# Fitting a helical minibinder to a thioredoxin surface

A surface rich in carboxylates is difficult to bind, because charged groups give up their water reluctantly and a partner must repay that cost. The site considered here, on a thiol-disulfide isomerase/thioredoxin from Castellaniella, combined acidic loops with an exposed tryptophan, an arginine and a short helical stretch bearing proline and leucine.

Target sequence: MKLFDPHAAPHALRERLAADSGRRVACYCAAWCRTCDAWRPLLEALADEYPGWTFLWVDVEDSPDWLGDEDIENFPTILVQDRGGTRYWGAVQPRAEHLRRLIDGAADLPALAAGPGSLDALARNQDRGNQDQGIQDQGNQERGNRNRGA

Starting minibinder, 92 residues: GELYRELYQEFRRELDRVARELDEDQREEFFRFQAVQFRRNIPDLIRNNDPEELARRFEEALEDFIEELRELVRNGDFDYEEAFEEFLRRLR

This is the structural model for those sequences.
């Protein structure tokens, strides 16, 4: 498996995240986005080039909880993270060279406070979802300081 | 969650009826808007409402929403914001 899809193969992804180095690339896409079709084969090739990295394919309609609190309007959107945190969160042109540069330079980038957060935490929340709604507020954050009846 | 996914699947199927009247670029922008709005707003409704009551209201409100969207598209109007807000009001 070159790209880990949290909807199609949740157990394989969980096992990979538990065993990997924490270096991950996630591509967030939607089935109706034509640009995303061009990205998939590029990411598969990059996964072969970077076996020390875990590559995820996240369809936001199939796996909405994997967005955390993020609100993605432009697809594809790329997450790059390592043990130091989020290194990139944003759109990237569908050119393998640009993503190679992000991967090769990731450890030198400052950590960002943006993005869906730790993929490990998101994976754990999926395992513990009750029959609740399985949304990005899943887990311990059911009560925002909002009025009820909204 | 399971309810969110079920509601989104119904929403998406009904949106296809409108999308048939759009060209390829219009369809992508249409789905982008609707998907973003759904994701922003529906989780709070699920948290704050009885599942069976919400599902019933959703089905009825969706029919009205789809007819409104068809009217907008047939009139060449691709500003969906007010229609979506009315859809939300019927769900509350």

All structures were modelled, and every effect on binding described here came from a calculation rather than a laboratory measurement.

In the starting model, the binder's first helix lay against target Glu61 and Pro64. Its second helix ran from target Trp32 and Arg34 to the loop containing Asp71 and Glu73. Each candidate was made by mutating the current lead, the best binder design up to that point, and was compared with it.

## p.Arg12Val

The mutation p.Arg12Val, in the first helix, reduced predicted binding. Binder Arg12 had formed a salt bridge with target Glu61, whereas the valine candidate could not be placed reliably on the target. Valine is short and uncharged, so loss of the ion pair was the likely cause. The starting design remained the current lead.

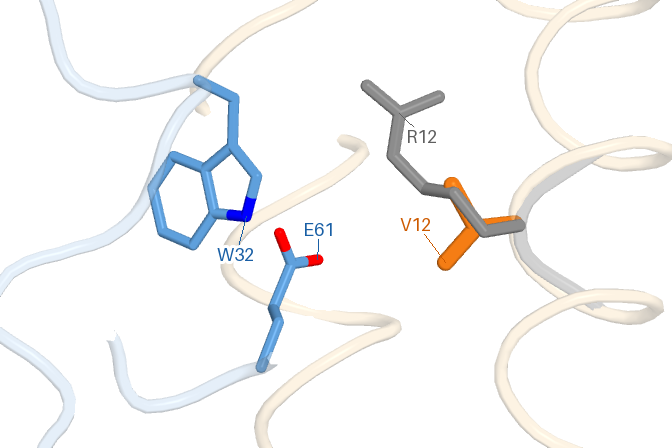
The p.Arg12Val candidate laid onto the earlier pose, with the old side chain in gray, the new one in orange, and target Trp32 and Glu61 in blue. The close-ups each come from a single predicted structure, whose polar contacts are dashed; the text follows the consensus of the predictions, so the two can differ.

## p.Val36Ile

In the second helix, p.Val36Ile ranked better and was carried forward. Both side chains rested against target Glu73, although the binder shifted its position. Isoleucine keeps the β-branch of valine and adds a carbon, which may have fitted more closely against the nonpolar stem of the glutamate.

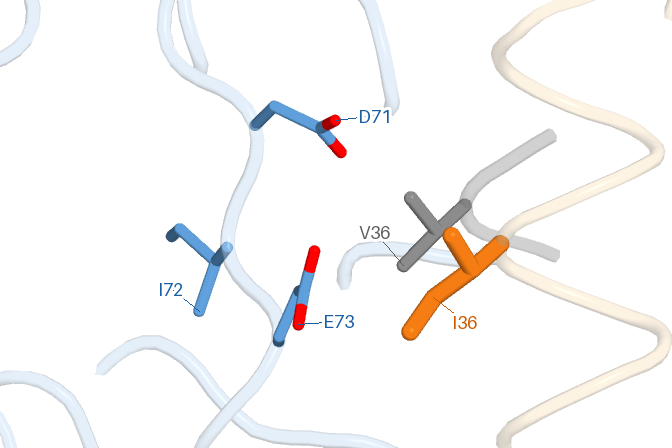
The p.Val36Ile mutation beside target Asp71, Ile72 and Glu73.

## p.Arg40Lys

Predicted binding was essentially unchanged by p.Arg40Lys, and the current lead was retained. From the second helix, binder Arg40 had lain against target Asp71 and formed salt bridges with Asp71 and Glu73. Lysine, in a shifted pose, kept only the bridge to Glu73, suggesting that the contact with Asp71 was dispensable at this position.

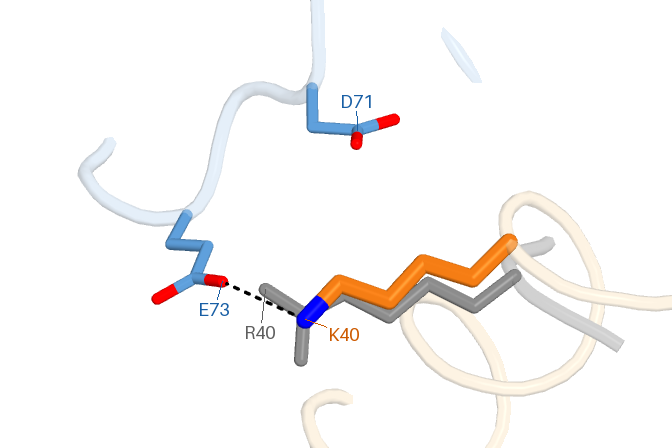
The p.Arg40Lys mutation with target Asp71 and Glu73.

## p.Glu2Asn

The p.Glu2Asn candidate scored about level with the current lead and was not kept. At this position, near the start of the first helix, neither residue made a lasting contact with the target. The binder moved and its Arg5 gained a hydrogen bond to the backbone of target Asp62, without evident benefit.

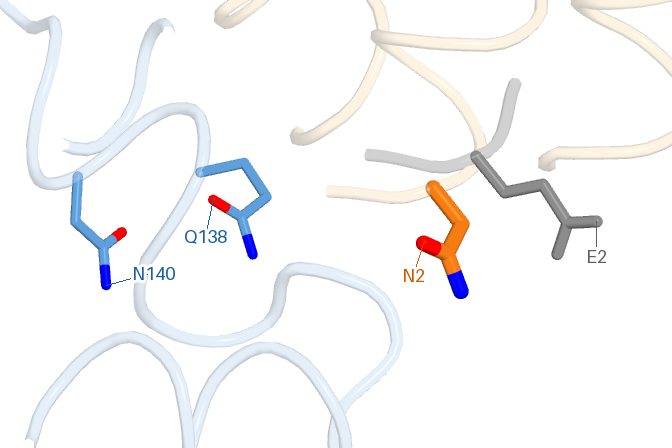
The p.Glu2Asn mutation with target Gln138 and Asn140.

## p.Arg40Tyr

With p.Arg40Tyr, the design was predicted to bind far more weakly, and arginine was retained. The salt bridges from binder Arg40 to target Asp71 and Glu73 gave way to a complex with no dependable arrangement. Since lysine had been tolerated, this position probably needed a flexible, positive side chain, for which a neutral aromatic ring was a poor substitute.

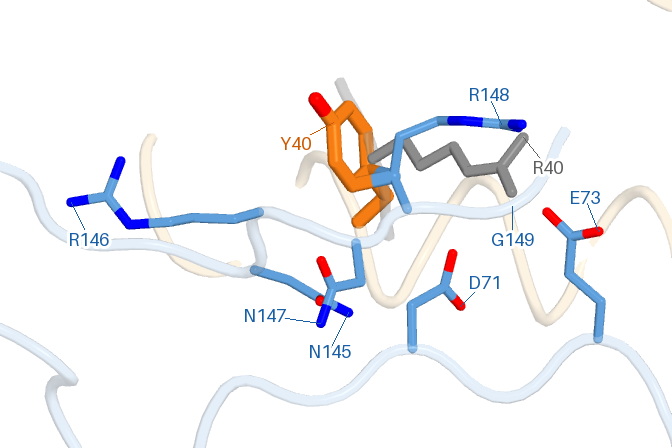
The p.Arg40Tyr mutation with target Asp71, Glu73 and Asn145 through Gly149.

## p.Arg39Thr

The neighboring mutation in the second helix, p.Arg39Thr, ranked far worse and was discarded. Binder Arg39 had pressed against target Leu67 while hydrogen bonding to the backbone of Glu70, but the threonine candidate yielded no trustworthy pose. Arginine offers both a hydrocarbon stem and a polar tip, and threonine was probably too short to serve in either role.

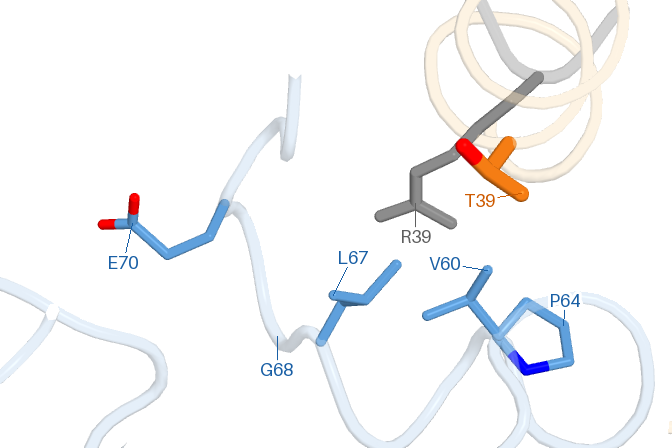
The p.Arg39Thr mutation among target Val60, Pro64, Leu67, Gly68 and Glu70.

## p.Glu2Ser

The mutation p.Glu2Ser made no appreciable difference to predicted binding, so the current lead stood. Whereas binder Glu2 had lacked a steady partner, serine met target Gln133 in an altered pose. That residue belonged to the target's repetitive, polar tail, where likely flexibility may have made a contact worth little.

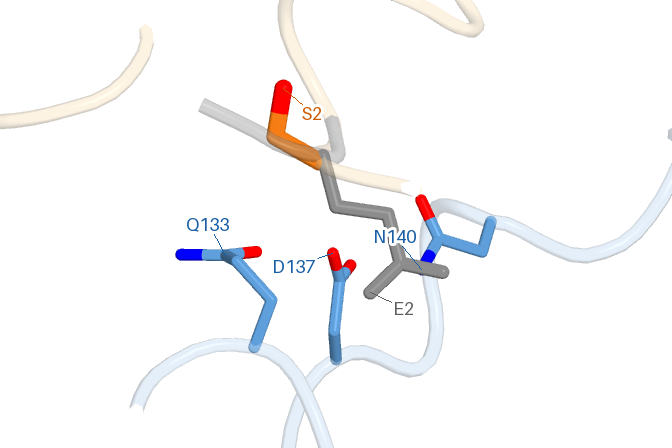
The p.Glu2Ser mutation with target Gln133, Asp137 and Asn140, the old binder laid onto the new pose.

## p.Arg5Lys

The p.Arg5Lys candidate was predicted to bind more tightly and became the current lead. In the first helix, binder Arg5 had only grazed target Asp62. Lysine instead settled against target Pro64 as the binder repositioned. Because charge was conserved, the gain plausibly came from shape, with the methylene chain of lysine meeting the nonpolar proline ring.

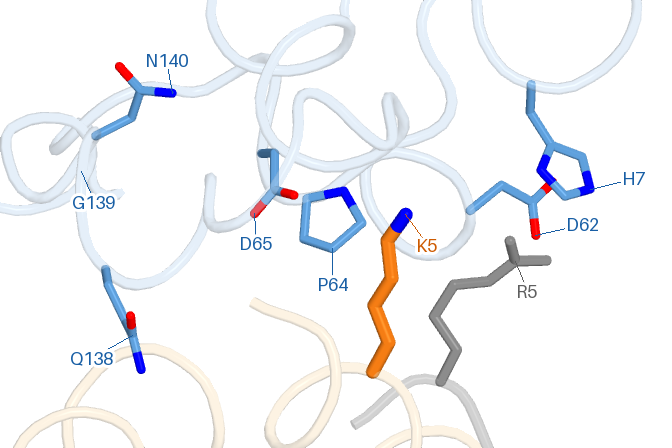
The p.Arg5Lys mutation with target residues including Asp62, Pro64 and Asp65.

## p.Glu28Asp

Predicted binding was greatly reduced by p.Glu28Asp, which was rejected. Binder Glu28, in the second helix, had lain against target Trp32, and with aspartate the placement of the binder became uncertain. Aspartate has the same charge but is shorter by a methylene group, so the reach and packing surface of glutamate appeared to matter.

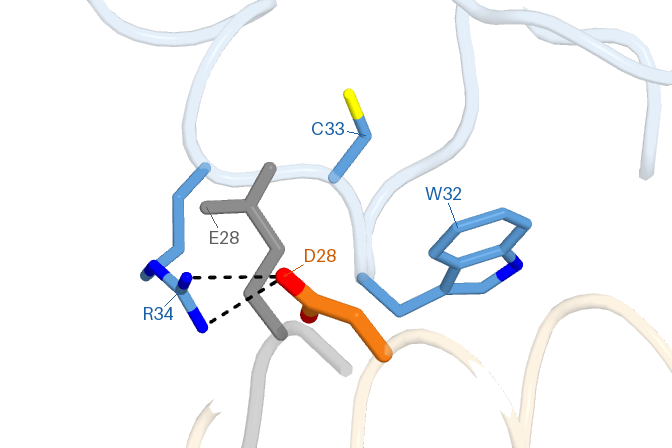
The p.Glu28Asp mutation beside target Trp32, Cys33 and Arg34.

## p.Phe31Met

A turn farther along the second helix, p.Phe31Met scored below the current lead and was set aside. Methionine touched target Trp32, as phenylalanine had, and a shift in pose brought binder Ala35 against the same residue. A flexible thioether nevertheless seemed a poorer match for the flat indole than a rigid aromatic ring.

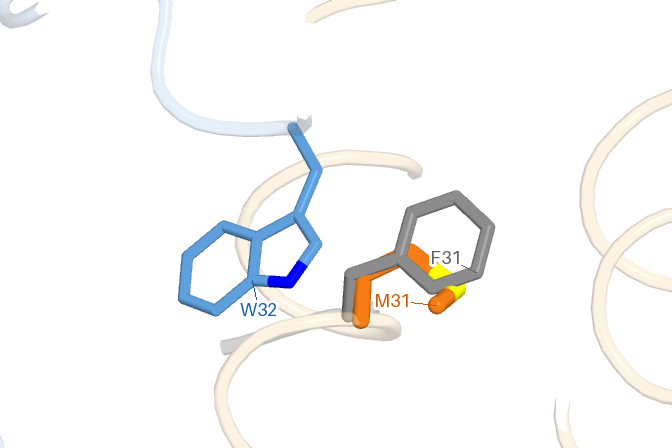
The p.Phe31Met mutation beside target Trp32.

## p.Tyr4Leu

The p.Tyr4Leu candidate was expected to be a much weaker binder and was dropped. Binder Tyr4, in the first helix, had rested on target Pro64, whereas leucine gave no well-defined complex. Aromatic faces interact favorably with the C–H bonds of proline, which may explain why a branched aliphatic group did not suffice.

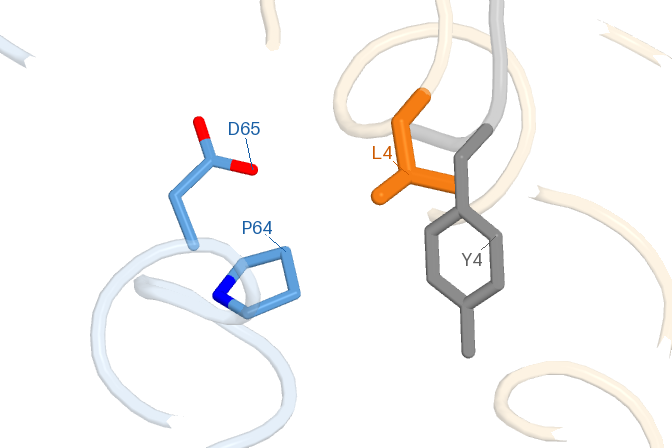
The p.Tyr4Leu mutation with target Pro64 and Asp65.

## p.Phe31Lys

The mutation p.Phe31Lys ranked far worse, and phenylalanine stayed. Lysine still contacted target Trp32, but binder Lys5 left target Pro64. Binder Arg39 also lost the hydrogen bonds that it made in the current lead to the backbone of target Pro64 and Gly68. New links, from binder Arg12 to target Asp62 and from binder Arg39 to the backbone of target Ile72, did not compensate.

The order of phenylalanine, then methionine, then lysine suggested that this position favored a nonpolar group, preferably an aromatic one.

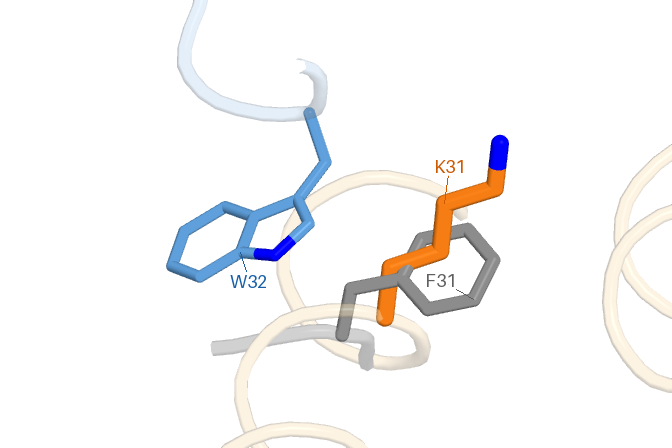
The p.Phe31Lys mutation beside target Trp32.

## p.Ile36Met

With p.Ile36Met, the design scored far below the current lead, so isoleucine was kept. Methionine preserved the contact with target Glu73, but the binder moved, losing both the packing of its Lys5 against target Pro64 and the hydrogen bond from its Arg39 to that proline's backbone. Valine and isoleucine are β-branched, and their compact, restricted shape may have helped to seat the second helix.

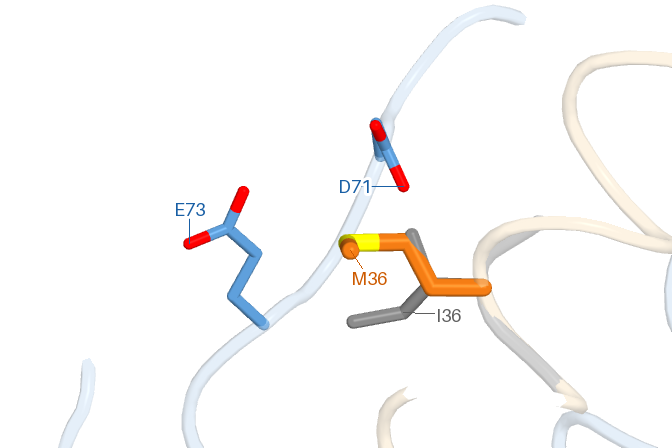
The p.Ile36Met mutation with target Asp71 and Glu73, the old binder laid onto the new pose.

## p.Tyr4Lys

Predicted binding fell sharply with p.Tyr4Lys, which was not adopted. Binder Tyr4 had covered target Pro64, and the lysine candidate had no reliable binding position. Together with the leucine result, this pointed to a need for the tyrosine ring. Lysine had suited the same proline from binder position 5, but that preference evidently did not transfer to its neighbor.

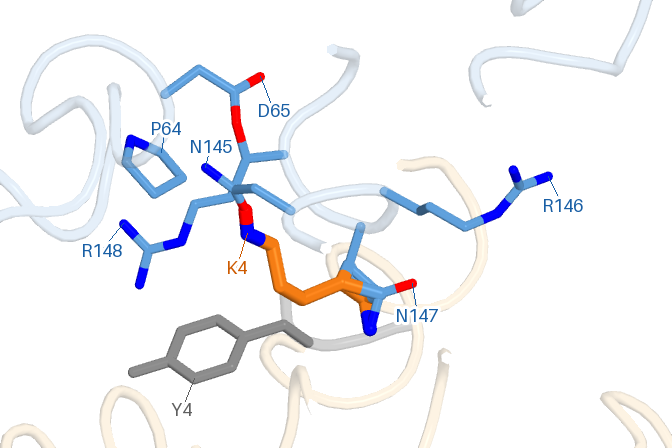
The p.Tyr4Lys mutation with target Pro64, Asp65 and Asn145 through Arg148.

## p.Tyr8Gln

The p.Tyr8Gln candidate was predicted to bind much more weakly and was discarded. From the first helix, binder Tyr8 had both leaned against target Glu61 and hydrogen bonded to it. Glutamine kept only the packing, the pose changed, and binder Arg39 lost its bond to the backbone of target Pro64. Although an amide can donate hydrogen bonds, it probably lacked the reach and rigid support of the phenolic hydroxyl.

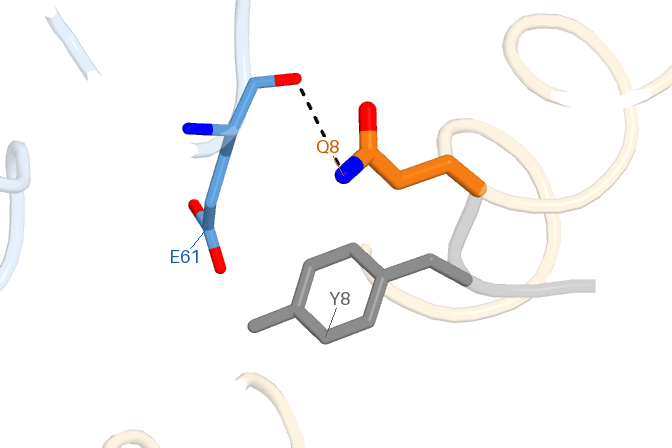
The p.Tyr8Gln mutation beside target Glu61.

## p.Pro43Arg

Predicted binding was greatly improved by p.Pro43Arg, and this candidate became the current lead. Binder Pro43, in the second helix, had made no persistent contact. Arginine formed salt bridges with target Asp69 and Asp71 and a hydrogen bond to the backbone of Gly68. Nearby, binder Arg39 paired with target Asp71 as binder Arg40 released it, and binder Ala35 came against target Trp32.

The gain most plausibly arose from placing a long, positive side chain within reach of the acidic loop. Removing proline, which cannot donate a backbone hydrogen bond, may also have helped the helix.

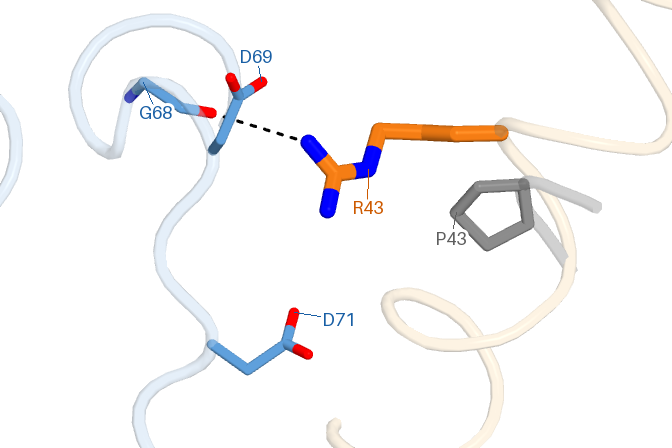
The p.Pro43Arg mutation with target Gly68, Asp69 and Asp71.

## p.Glu2Arg

The charge reversal p.Glu2Arg ranked about the same as the current lead and was not retained. Binder Glu2 had no stable partner, and arginine merely brushed target Gly129 in the tail. As with asparagine and serine, the position seemed too peripheral for its chemistry to matter.

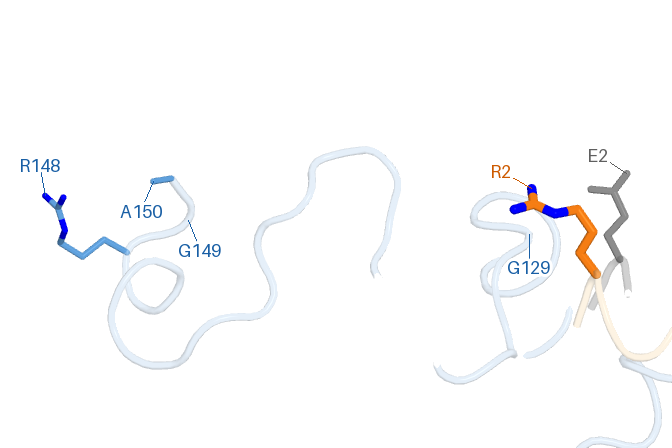
The p.Glu2Arg mutation with target Gly129, Arg148, Gly149 and Ala150.

## The combined design: p.Arg5Lys/p.Val36Ile/p.Pro43Arg

The best design overall carried p.Arg5Lys/p.Val36Ile/p.Pro43Arg. It ranked far better than the starting minibinder, and its interface was predicted with confidence.

Final sequence: GELYKELYQEFRRELDRVARELDEDQREEFFRFQAIQFRRNIRDLIRNNDPEELARRFEEALEDFIEELRELVRNGDFDYEEAFEEFLRRLR

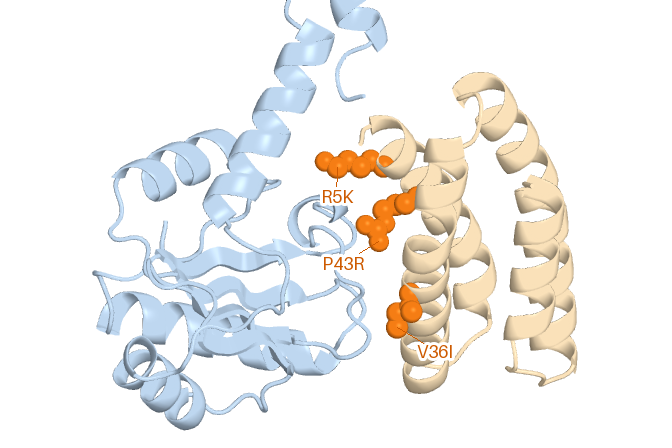
The whole final complex, with the target in pale blue, the binder in pale orange, and the side chains that differ from the start as orange spheres.

## What the target asked of a binder

Along the target's acidic loop, the predictions favored long, positive side chains: arginine at binder positions 39 and 43, and either arginine or lysine at 40. Arg39 and Arg43 engaged the target backbone as well as its carboxylates. Beside them, position 36 did best with isoleucine against target Glu73. Positive charge appeared useful only where it had a partner, since adding it at binder position 2 brought no benefit.

Elsewhere, the predictions favored aromatic rings supported by long neighbors. Binder Tyr4 and Lys5 met target Pro64, binder Tyr8 and Arg12 held target Glu61, and binder Phe31 and Glu28 lay against target Trp32. Binder Arg32 and Ala35 also touched that tryptophan, and binder Glu24, Asp25 and Glu28 engaged target Arg34, although the value of these contacts was not tested separately.

The models argued against shortening binder residues 12, 28 or 39, replacing the rings at 4, 8 or 31 with nonaromatic groups, or introducing methionine at 36 or tyrosine at 40. Even conservative mutations moved predicted binding in both directions, so the favored side chains were those that matched the site in length and shape as well as in charge.